Substitutions in a minibinder against ribonuclease VapC

Our target is the bacterial ribonuclease VapC.

Here is its sequence: MTLVDTTVWIDFFGGRATPETAALERMLLDGEDICVCGVIMTEVLQGICEDADYRRTRTRFNAFLYLPMDRQTYTRAAQLYRSLRKQGVTIRKLVNCMIAAVAIQNDIALLHNDRGFDPMEALCGLKTVRATDQD

And here is the 64-residue minibinder we start from: LRKTLRHDDEIINDPSLSERSHSMARAIAAKIRALQRQGKTDRQIRHAVALEYLDALVQVQEDQ

Structure prediction before any mutation:
């Protein structure tokens, strides 16, 4: 089971070739369990201007495992932010702390293309998927 | 069904697959051949096949 971040979804739906989109395509075609959460879906969908593209993308998300965000998810996200700040690291996007909290809470890896997750991998036990050029 | 997305003609002809899986495998193989004739790279083909597979998964859910 892998949680796929907003940045990878945007590149995938946009047809951009990156190591991360190659990994997502492999996971999808191999039938691996792909997960999303509410803030990821919101970030992807809010950026779609054309109504038909919005509806198509919204419907495509129905194929994936939805991971709910509950009270514990938000308090973990806050603690991740506080812990990093005490170590001299300021996270620019609070949403990244929420996404990391979902991954940690469910003990699954995050596939992303956002350096904002690097401190949480290094310091907070966030597991990440290592995409390679071979993908 | 998952194995029908490999670039492998043996999957298309495997008699152990259900009628629905055979139909999907034929459609995907036809898509692959069409994109190859258009000069698409292997990466472009993999991406297009991934999107077609995703749309097929969603359609199966809606038909149930």
């Amino acid at each position: 089971m892998t949680l796929v971040d907003t940045t990878v979804w945007i590149d995938f739906f946009g047809g951009r070739a990156t190591p991360e989109t190659a990994a997502l395509e492999r996971m999808l075609l191999d039938g691996e369990d792909i997960c999303v959460c509410g803030v990821i879906m919101t970030e992807v969908l809010q950026g779609i201007c054309e109504d038909a593209d919005y509806r198509r993308t919204r419907t495509r998300f129905n194929a994936f495992l939805y991971l709910p965000m509950d009270r514990q998810t938000y308090t973990r996200a806050a603690q991740l932010y506080r812990s990093l700040r005490k170590q001299g690291v300021t996270i620019r996007k609070l949403v990244n702390c929420m996404i990391a909290a979902v991954a940690i809470q469910n003990d699954i890896a995050l596939l992303h293309n956002d350096r904002g997750f690097d401190p949480m991998e290094a310091l907070c036990g966030l597991k990440t998927v290592r995409a390679t050029d071979q993908d | 069904l998952r194995k029908t997305l490999r670039h492998d003609d043996e999957i298309i002809n495997d008699p152990s697959l259900s009628e629905r899986s055979h139909s999907m495998a034929r459609a995907i193989a036809a898509k692959i051949r069409a994109l190859q004739r258009q000069g698409k790279t292997d990466r472009q083909i993999r991406h297009a096949v991934a999107l077609e597979y995703l749309d097929a998964l969603v359609q199966v859910q809606e038909d149930q």

Every structure and every verdict on binding that follows is computed, and none has been measured.

Our first mutant changes the binder's Leu5 to Phe and Glu62 to Arg. Leu5, in helix 1, has no lasting contact with the target, and Glu62, in helix 3, just grazes the target's Thr59. The modelled interface is essentially unchanged. Phe5 finds no partner and Arg62 still only grazes Thr59, so both probably lie too far out to matter much. We keep the starting design.

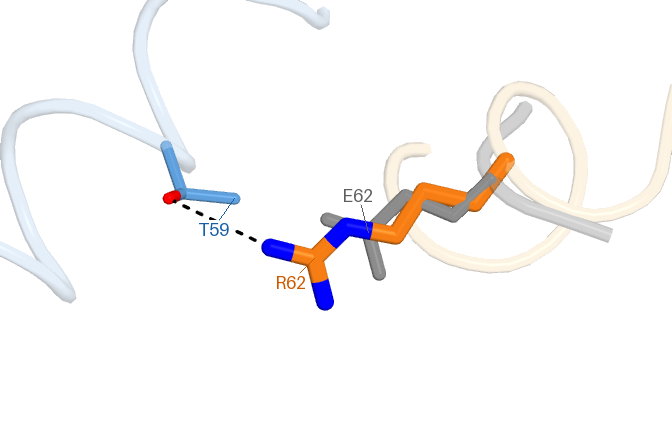
Glu62 to Arg beside the target's Thr59, with the old side chain in gray, the new one in orange and the target in blue. Here and below, any dashes link polar atoms that lie close in one sampled model; the description keeps to bonds found in a majority of the models.

Next we change Arg2 to Glu, in helix 1, where the arginine brushes the target's Leu29 and Asp30. The modelled interface deteriorates, and the binder can no longer be placed reliably. A plausible reason is charge: we have brought a negative side chain near the negative Asp30, where a positive one used to be.

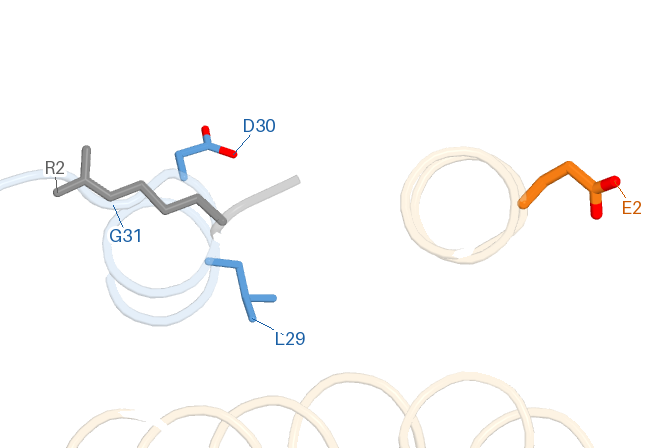
Arg2 to Glu, overlaid on the earlier pose, near the target's Leu29, Asp30 and Gly31.

Now take Leu54 to His. This leucine in helix 3 rests against the target's Arg60 and Phe64. Here the modelled interface deteriorates sharply, and no dependable pose emerges. Leucine suits an aromatic ring and the hydrocarbon stem of an arginine, whereas histidine would probably bury polar nitrogens without good hydrogen-bond partners.

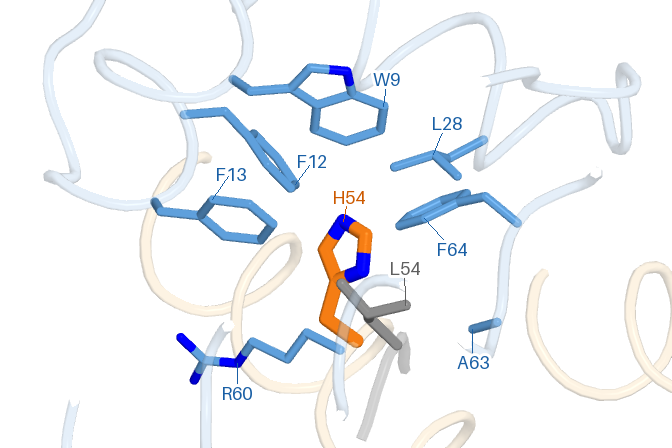
Leu54 to His among target residues including Phe12, Arg60 and Phe64.

What about Val49 to Ile? The valine, also in helix 3, makes glancing contact with the target's Leu29. The modelled interface holds steady. Isoleucine reaches Leu29 just as lightly, while the binder's His47 now leans on the target's Glu25. There seems to be room for the extra carbon but little use for it, and we stay with valine.

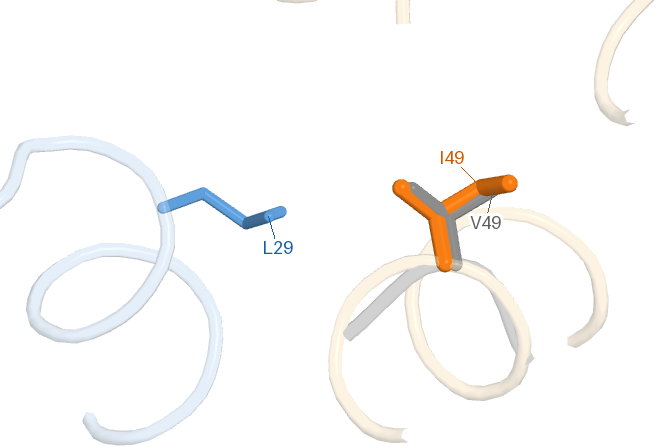
Val49 to Ile next to the target's Leu29.

Further along that helix we change Val58 to Tyr. The valine nestles against the target's Thr59 and Arg60. With this substitution the modelled interface deteriorates. The binder's position becomes uncertain, so we have no new contacts to inspect, but a long aromatic side chain may not fit where a compact one did.

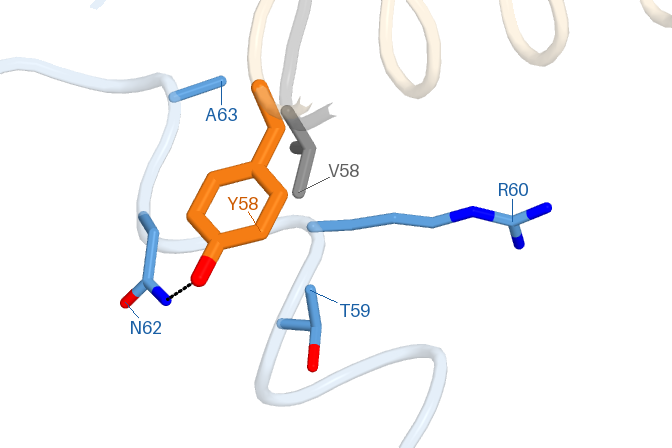
Val58 to Tyr with the target's Thr59, Arg60, Asn62 and Ala63.

The next mutant pairs Leu5 to Phe with Arg46 to Ile. Leu5 has no regular partner on the target, while Arg46, in helix 3, skims the target's Ala22, Glu25 and Leu29. We see no real change in the modelled interface. Phe5 stays unengaged and Ile46 settles against Glu25, which suggests that this design can do without a positive charge at position 46. Neither substitution is carried forward.

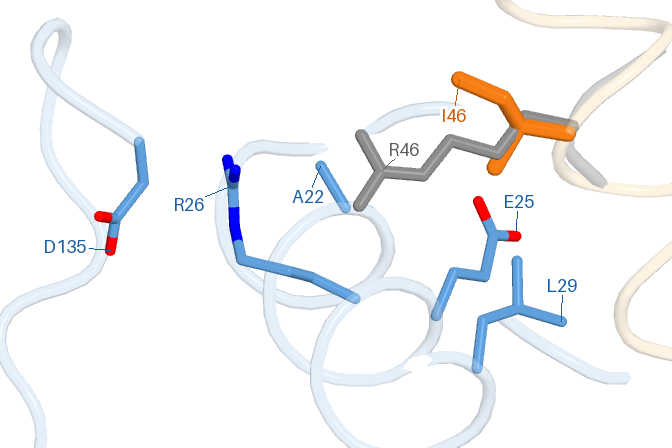
Arg46 to Ile near target residues including Ala22, Glu25, Arg26 and Leu29.

Now we combine Arg2 to Thr with Asp55 to Tyr. Arg2 has its faint contact with the target's Leu29 and Asp30, and Asp55, in helix 3, forms a salt bridge with the target's Arg60. The result is a large deterioration of the modelled interface, with no trustworthy placement. Losing the salt bridge is the natural suspect, although we cannot separate it from the change at position 2.

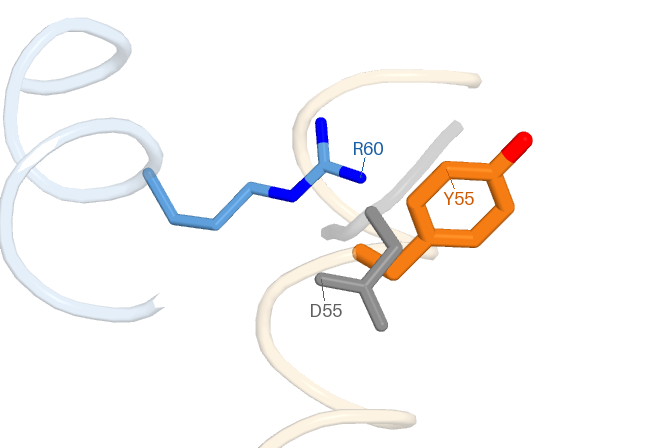
Asp55 to Tyr beside the target's Arg60.

Consider two neighbours together, Arg46 to Lys and His47 to Met. Arg46 meets the target only lightly, but His47 lies against the target's Phe12 and Gly15 and hydrogen-bonds to its Glu25. The modelled interface deteriorates, leaving the pose in doubt. Methionine has no ring and its side chain cannot donate that hydrogen bond, which may be the cause, though the lysine could contribute.

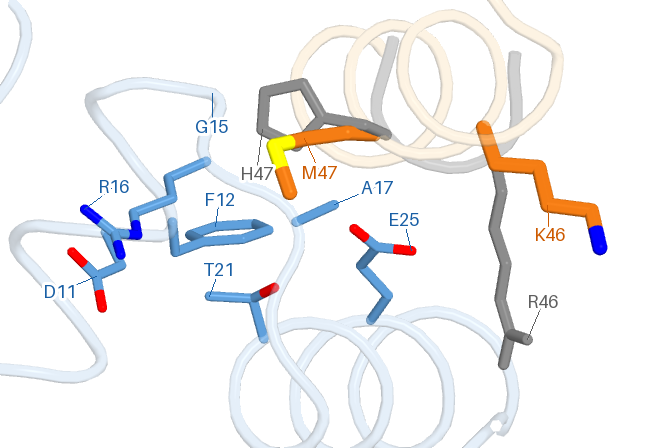
His47 to Met and Arg46 to Lys, with target residues including Phe12, Gly15 and Glu25.

We return to the valine that sits against the target's Thr59 and Arg60, and change Val58 to Asn. The modelled interface deteriorates, and the binder has no well-defined position. Asparagine is close to valine in size but polar. Taken with the tyrosine result, this suggests that the spot prefers something both compact and nonpolar.

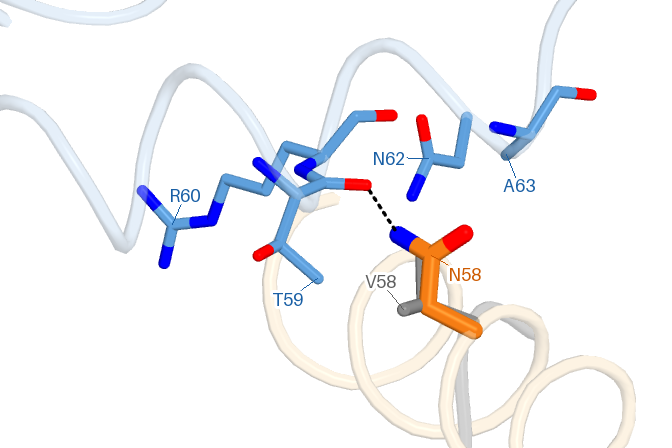
Val58 to Asn with the target's Thr59, Arg60, Asn62 and Ala63.

Next come Arg46 to Lys and Leu54 to Phe. The arginine skims the target around Glu25, and the leucine presses on the target's Arg60 and Phe64. This time the modelled interface deteriorates severely, with no reliable pose. Crowding at position 54 is a reasonable guess, but this pair alone cannot tell us.

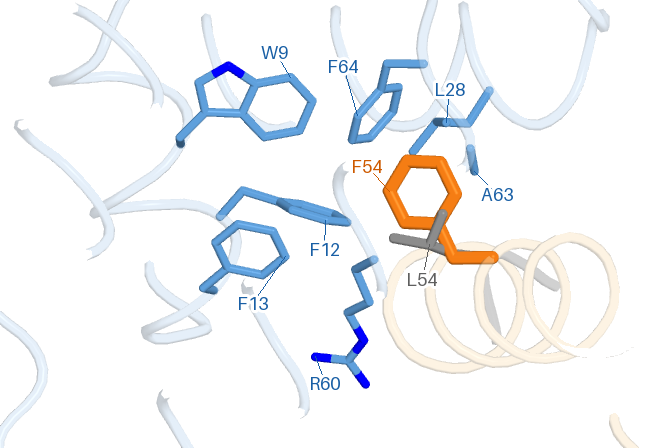
Leu54 to Phe in the double mutant, among target residues including Phe12, Arg60 and Phe64.

Here is Leu54 to Phe by itself, replacing the same contacts with the target's Arg60 and Phe64. Again the modelled interface deteriorates severely and the binder cannot be placed with confidence, so the phenylalanine is enough to do the damage. Since both histidine and phenylalanine fare badly, the site probably selects for shape, preferring a branched aliphatic side chain to a flat ring.

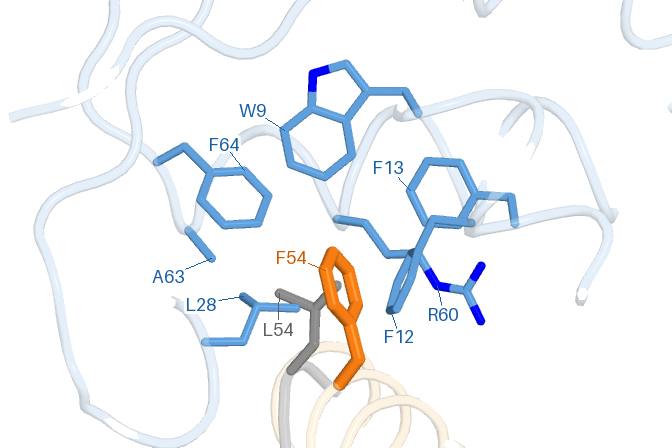
Leu54 to Phe alone, among target residues including Trp9, Phe12, Arg60 and Phe64.

Now we try His47 to Tyr with Tyr53 to Ile. His47 contacts the target's Phe12, Gly15 and Glu25, and Tyr53, on the same helix, covers the target's Leu28 and Leu29. The modelled interface comes out about the same. Tyr47 lies against the histidine's old partners, but hydrogen-bonds to the backbone of Phe12 instead of to Glu25, and Ile53 still covers both leucines. The binder's Arg46 and Val49 close in on Leu29 as its Ala50 lets go. Each replacement seems to do much of its predecessor's job, and the starting sequence remains the best design so far.

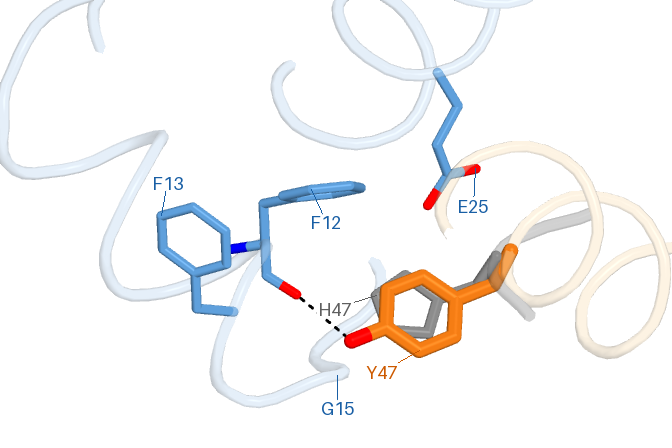
His47 to Tyr with the target's Phe12, Phe13, Gly15 and Glu25.

Our next substitution is Arg43 to Lys, in helix 3. The arginine rests on the target's Ala17 and Ala22, hydrogen-bonds to its Thr21 and the backbone of its Thr18, and forms a salt bridge with its Glu25. The modelled interface improves. Yet Lys43 holds no persistent contact, and the only gain is that the binder's Arg46 settles on Ala22, so the contacts do not explain the result. This mutant becomes the best design so far.

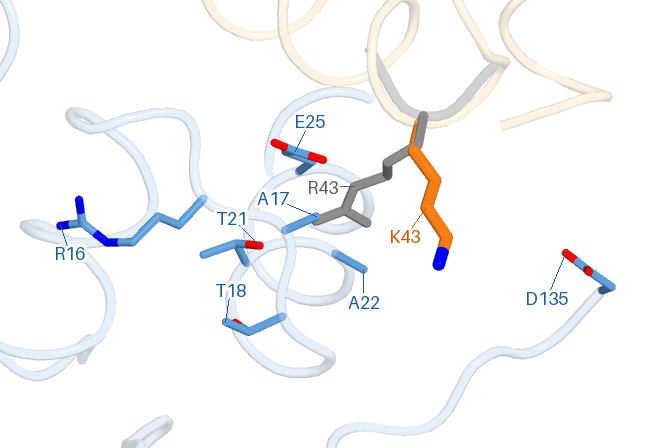
Arg43 to Lys near target residues including Ala17, Thr18, Thr21, Ala22 and Glu25.

With Lys43 in place, we change Glu52 to Asp and Ala56 to Leu. Both are in helix 3, and neither touches the target consistently. The modelled interface improves greatly. The new side chains make no lasting contact either, but others shift. The binder's Thr4 gains a hydrogen bond to the backbone of the target's Leu29. Its Arg46 gives up the target's Ala22 and a salt bridge with Glu25 to lie on Arg26 and Leu29, and its His47 leaves the target's Phe12. The effect may be indirect, perhaps through how the binder's helices sit together, and we cannot credit either substitution alone. Both are carried forward.

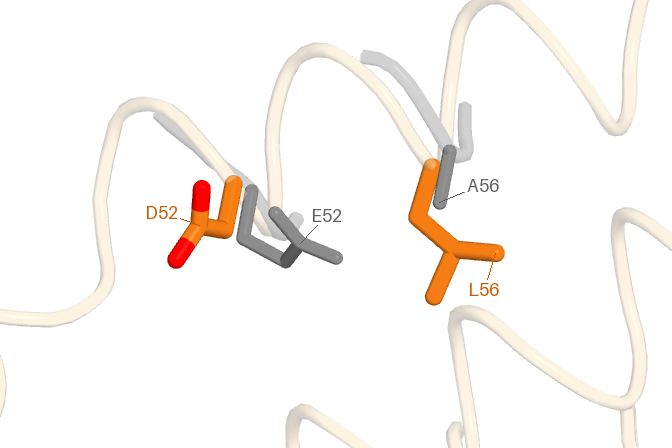
Glu52 to Asp and Ala56 to Leu, with no target residue near enough to be drawn.

On this background we make His47 to Trp. The histidine now lies against the target's Gly15, Ala17 and Glu25, and hydrogen-bonds to that glutamate. The modelled interface deteriorates steeply. The binder adopts a different pose, with Trp47 against the target's Ile10, Phe13, Val44, Ile48 and Asp53, and hydrogen-bonded to its Thr57. The original site, which accepted tyrosine in an earlier pair, may be too tight for a double ring. Notice that a well-surrounded side chain need not mean a better design.

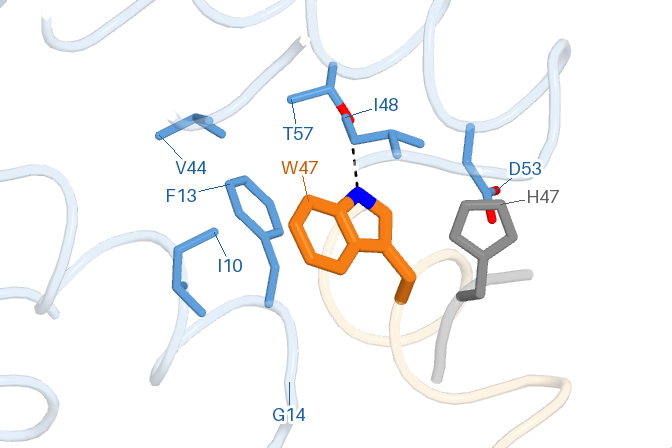
His47 to Trp, with the earlier binder overlaid on the new pose, among target residues including Ile10, Phe13, Val44, Ile48 and Thr57.

Now we go to the binder's two ends, with Leu1 to Met in the opening loop and Asp63 to Asn in helix 3. Neither original residue has a stable contact with the target. The modelled interface deteriorates greatly. Met1 and Asn63 are also unengaged, but the earlier rearrangement reverses: the binder's Thr4 loses its hydrogen bond, its Arg46 swings from the target's Arg26 and Leu29 back to Ala22 and the Glu25 salt bridge, and its His47 returns to the target's Phe12. That hints that the rearrangement matters, though the contacts do not tell us why these substitutions undo it.

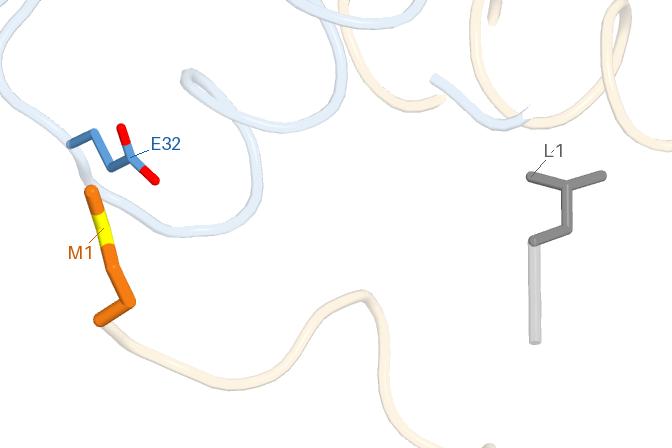
Leu1 to Met near the target's Glu32, with the earlier binder overlaid on the new pose.

In helix 1 we change Lys3 to Arg and Thr4 to Glu. Lys3 brushes the target's Asp30, while Thr4 sits against the target's Leu29 and hydrogen-bonds to its backbone. For this pair, the modelled interface deteriorates. Arg3 brushes Asp30 as before, and Glu4 still touches Leu29 but lacks the hydrogen bond. Losing the threonine hydroxyl and adding negative charge near Asp30 are likely reasons, although the two substitutions are not tested apart.

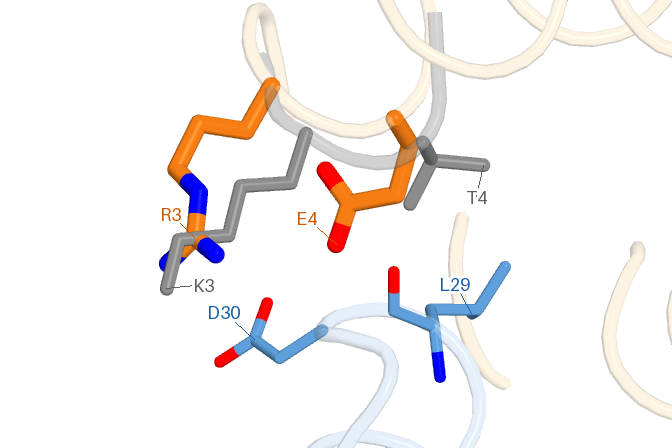
Thr4 to Glu and Lys3 to Arg beside the target's Leu29 and Asp30.

The best design overall therefore carries Arg43 to Lys, Glu52 to Asp and Ala56 to Leu. Its modelled interface is greatly improved over the start and is predicted with confidence.

Here is its sequence: LRKTLRHDDEIINDPSLSERSHSMARAIAAKIRALQRQGKTDKQIRHAVALDYLDLLVQVQEDQ

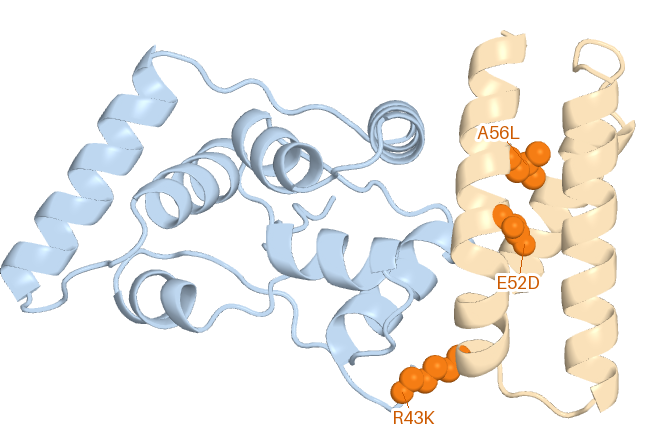
The final complex, with the target in pale blue, the binder in pale orange and the side chains that differ from the start as orange spheres.

So what does this target want from a binder? The predictions favor a helix with a largely nonpolar face. The binder's Ala50, Leu51 and Leu54 gather around the target's Phe12, with Leu54 also reaching its Arg60 and Phe64. The binder's Val49 and Tyr53 cover the target's Leu29, and its Val58 meets the target's Thr59 and Arg60. Among the residues tried, leucine is strongly preferred at 54 and compact, nonpolar valine is preferred at 58, while 49 and 53 appear to tolerate isoleucine.

Around that face, the predictions favor an acid at binder position 55 for the target's Arg60, a single hydrogen-bonding ring at 47 near its Glu25, and a small hydrogen-bond donor at 4 for the backbone of its Leu29. In the final model, the binder's Arg46 lies across the target's Glu25, Arg26 and Leu29, its Lys43 forms a salt bridge with the target's Asp133, and its Gln61 hydrogen-bonds to the backbone of the target's Asn62.

The predictions argue against rings at binder position 54, bulky or polar residues at 58, tryptophan at 47 and, probably, acids near the target's Asp30. They also favor keeping Asp52 with Leu56, and Leu1 with Asp63, even though none of these binder residues holds a steady contact with the target.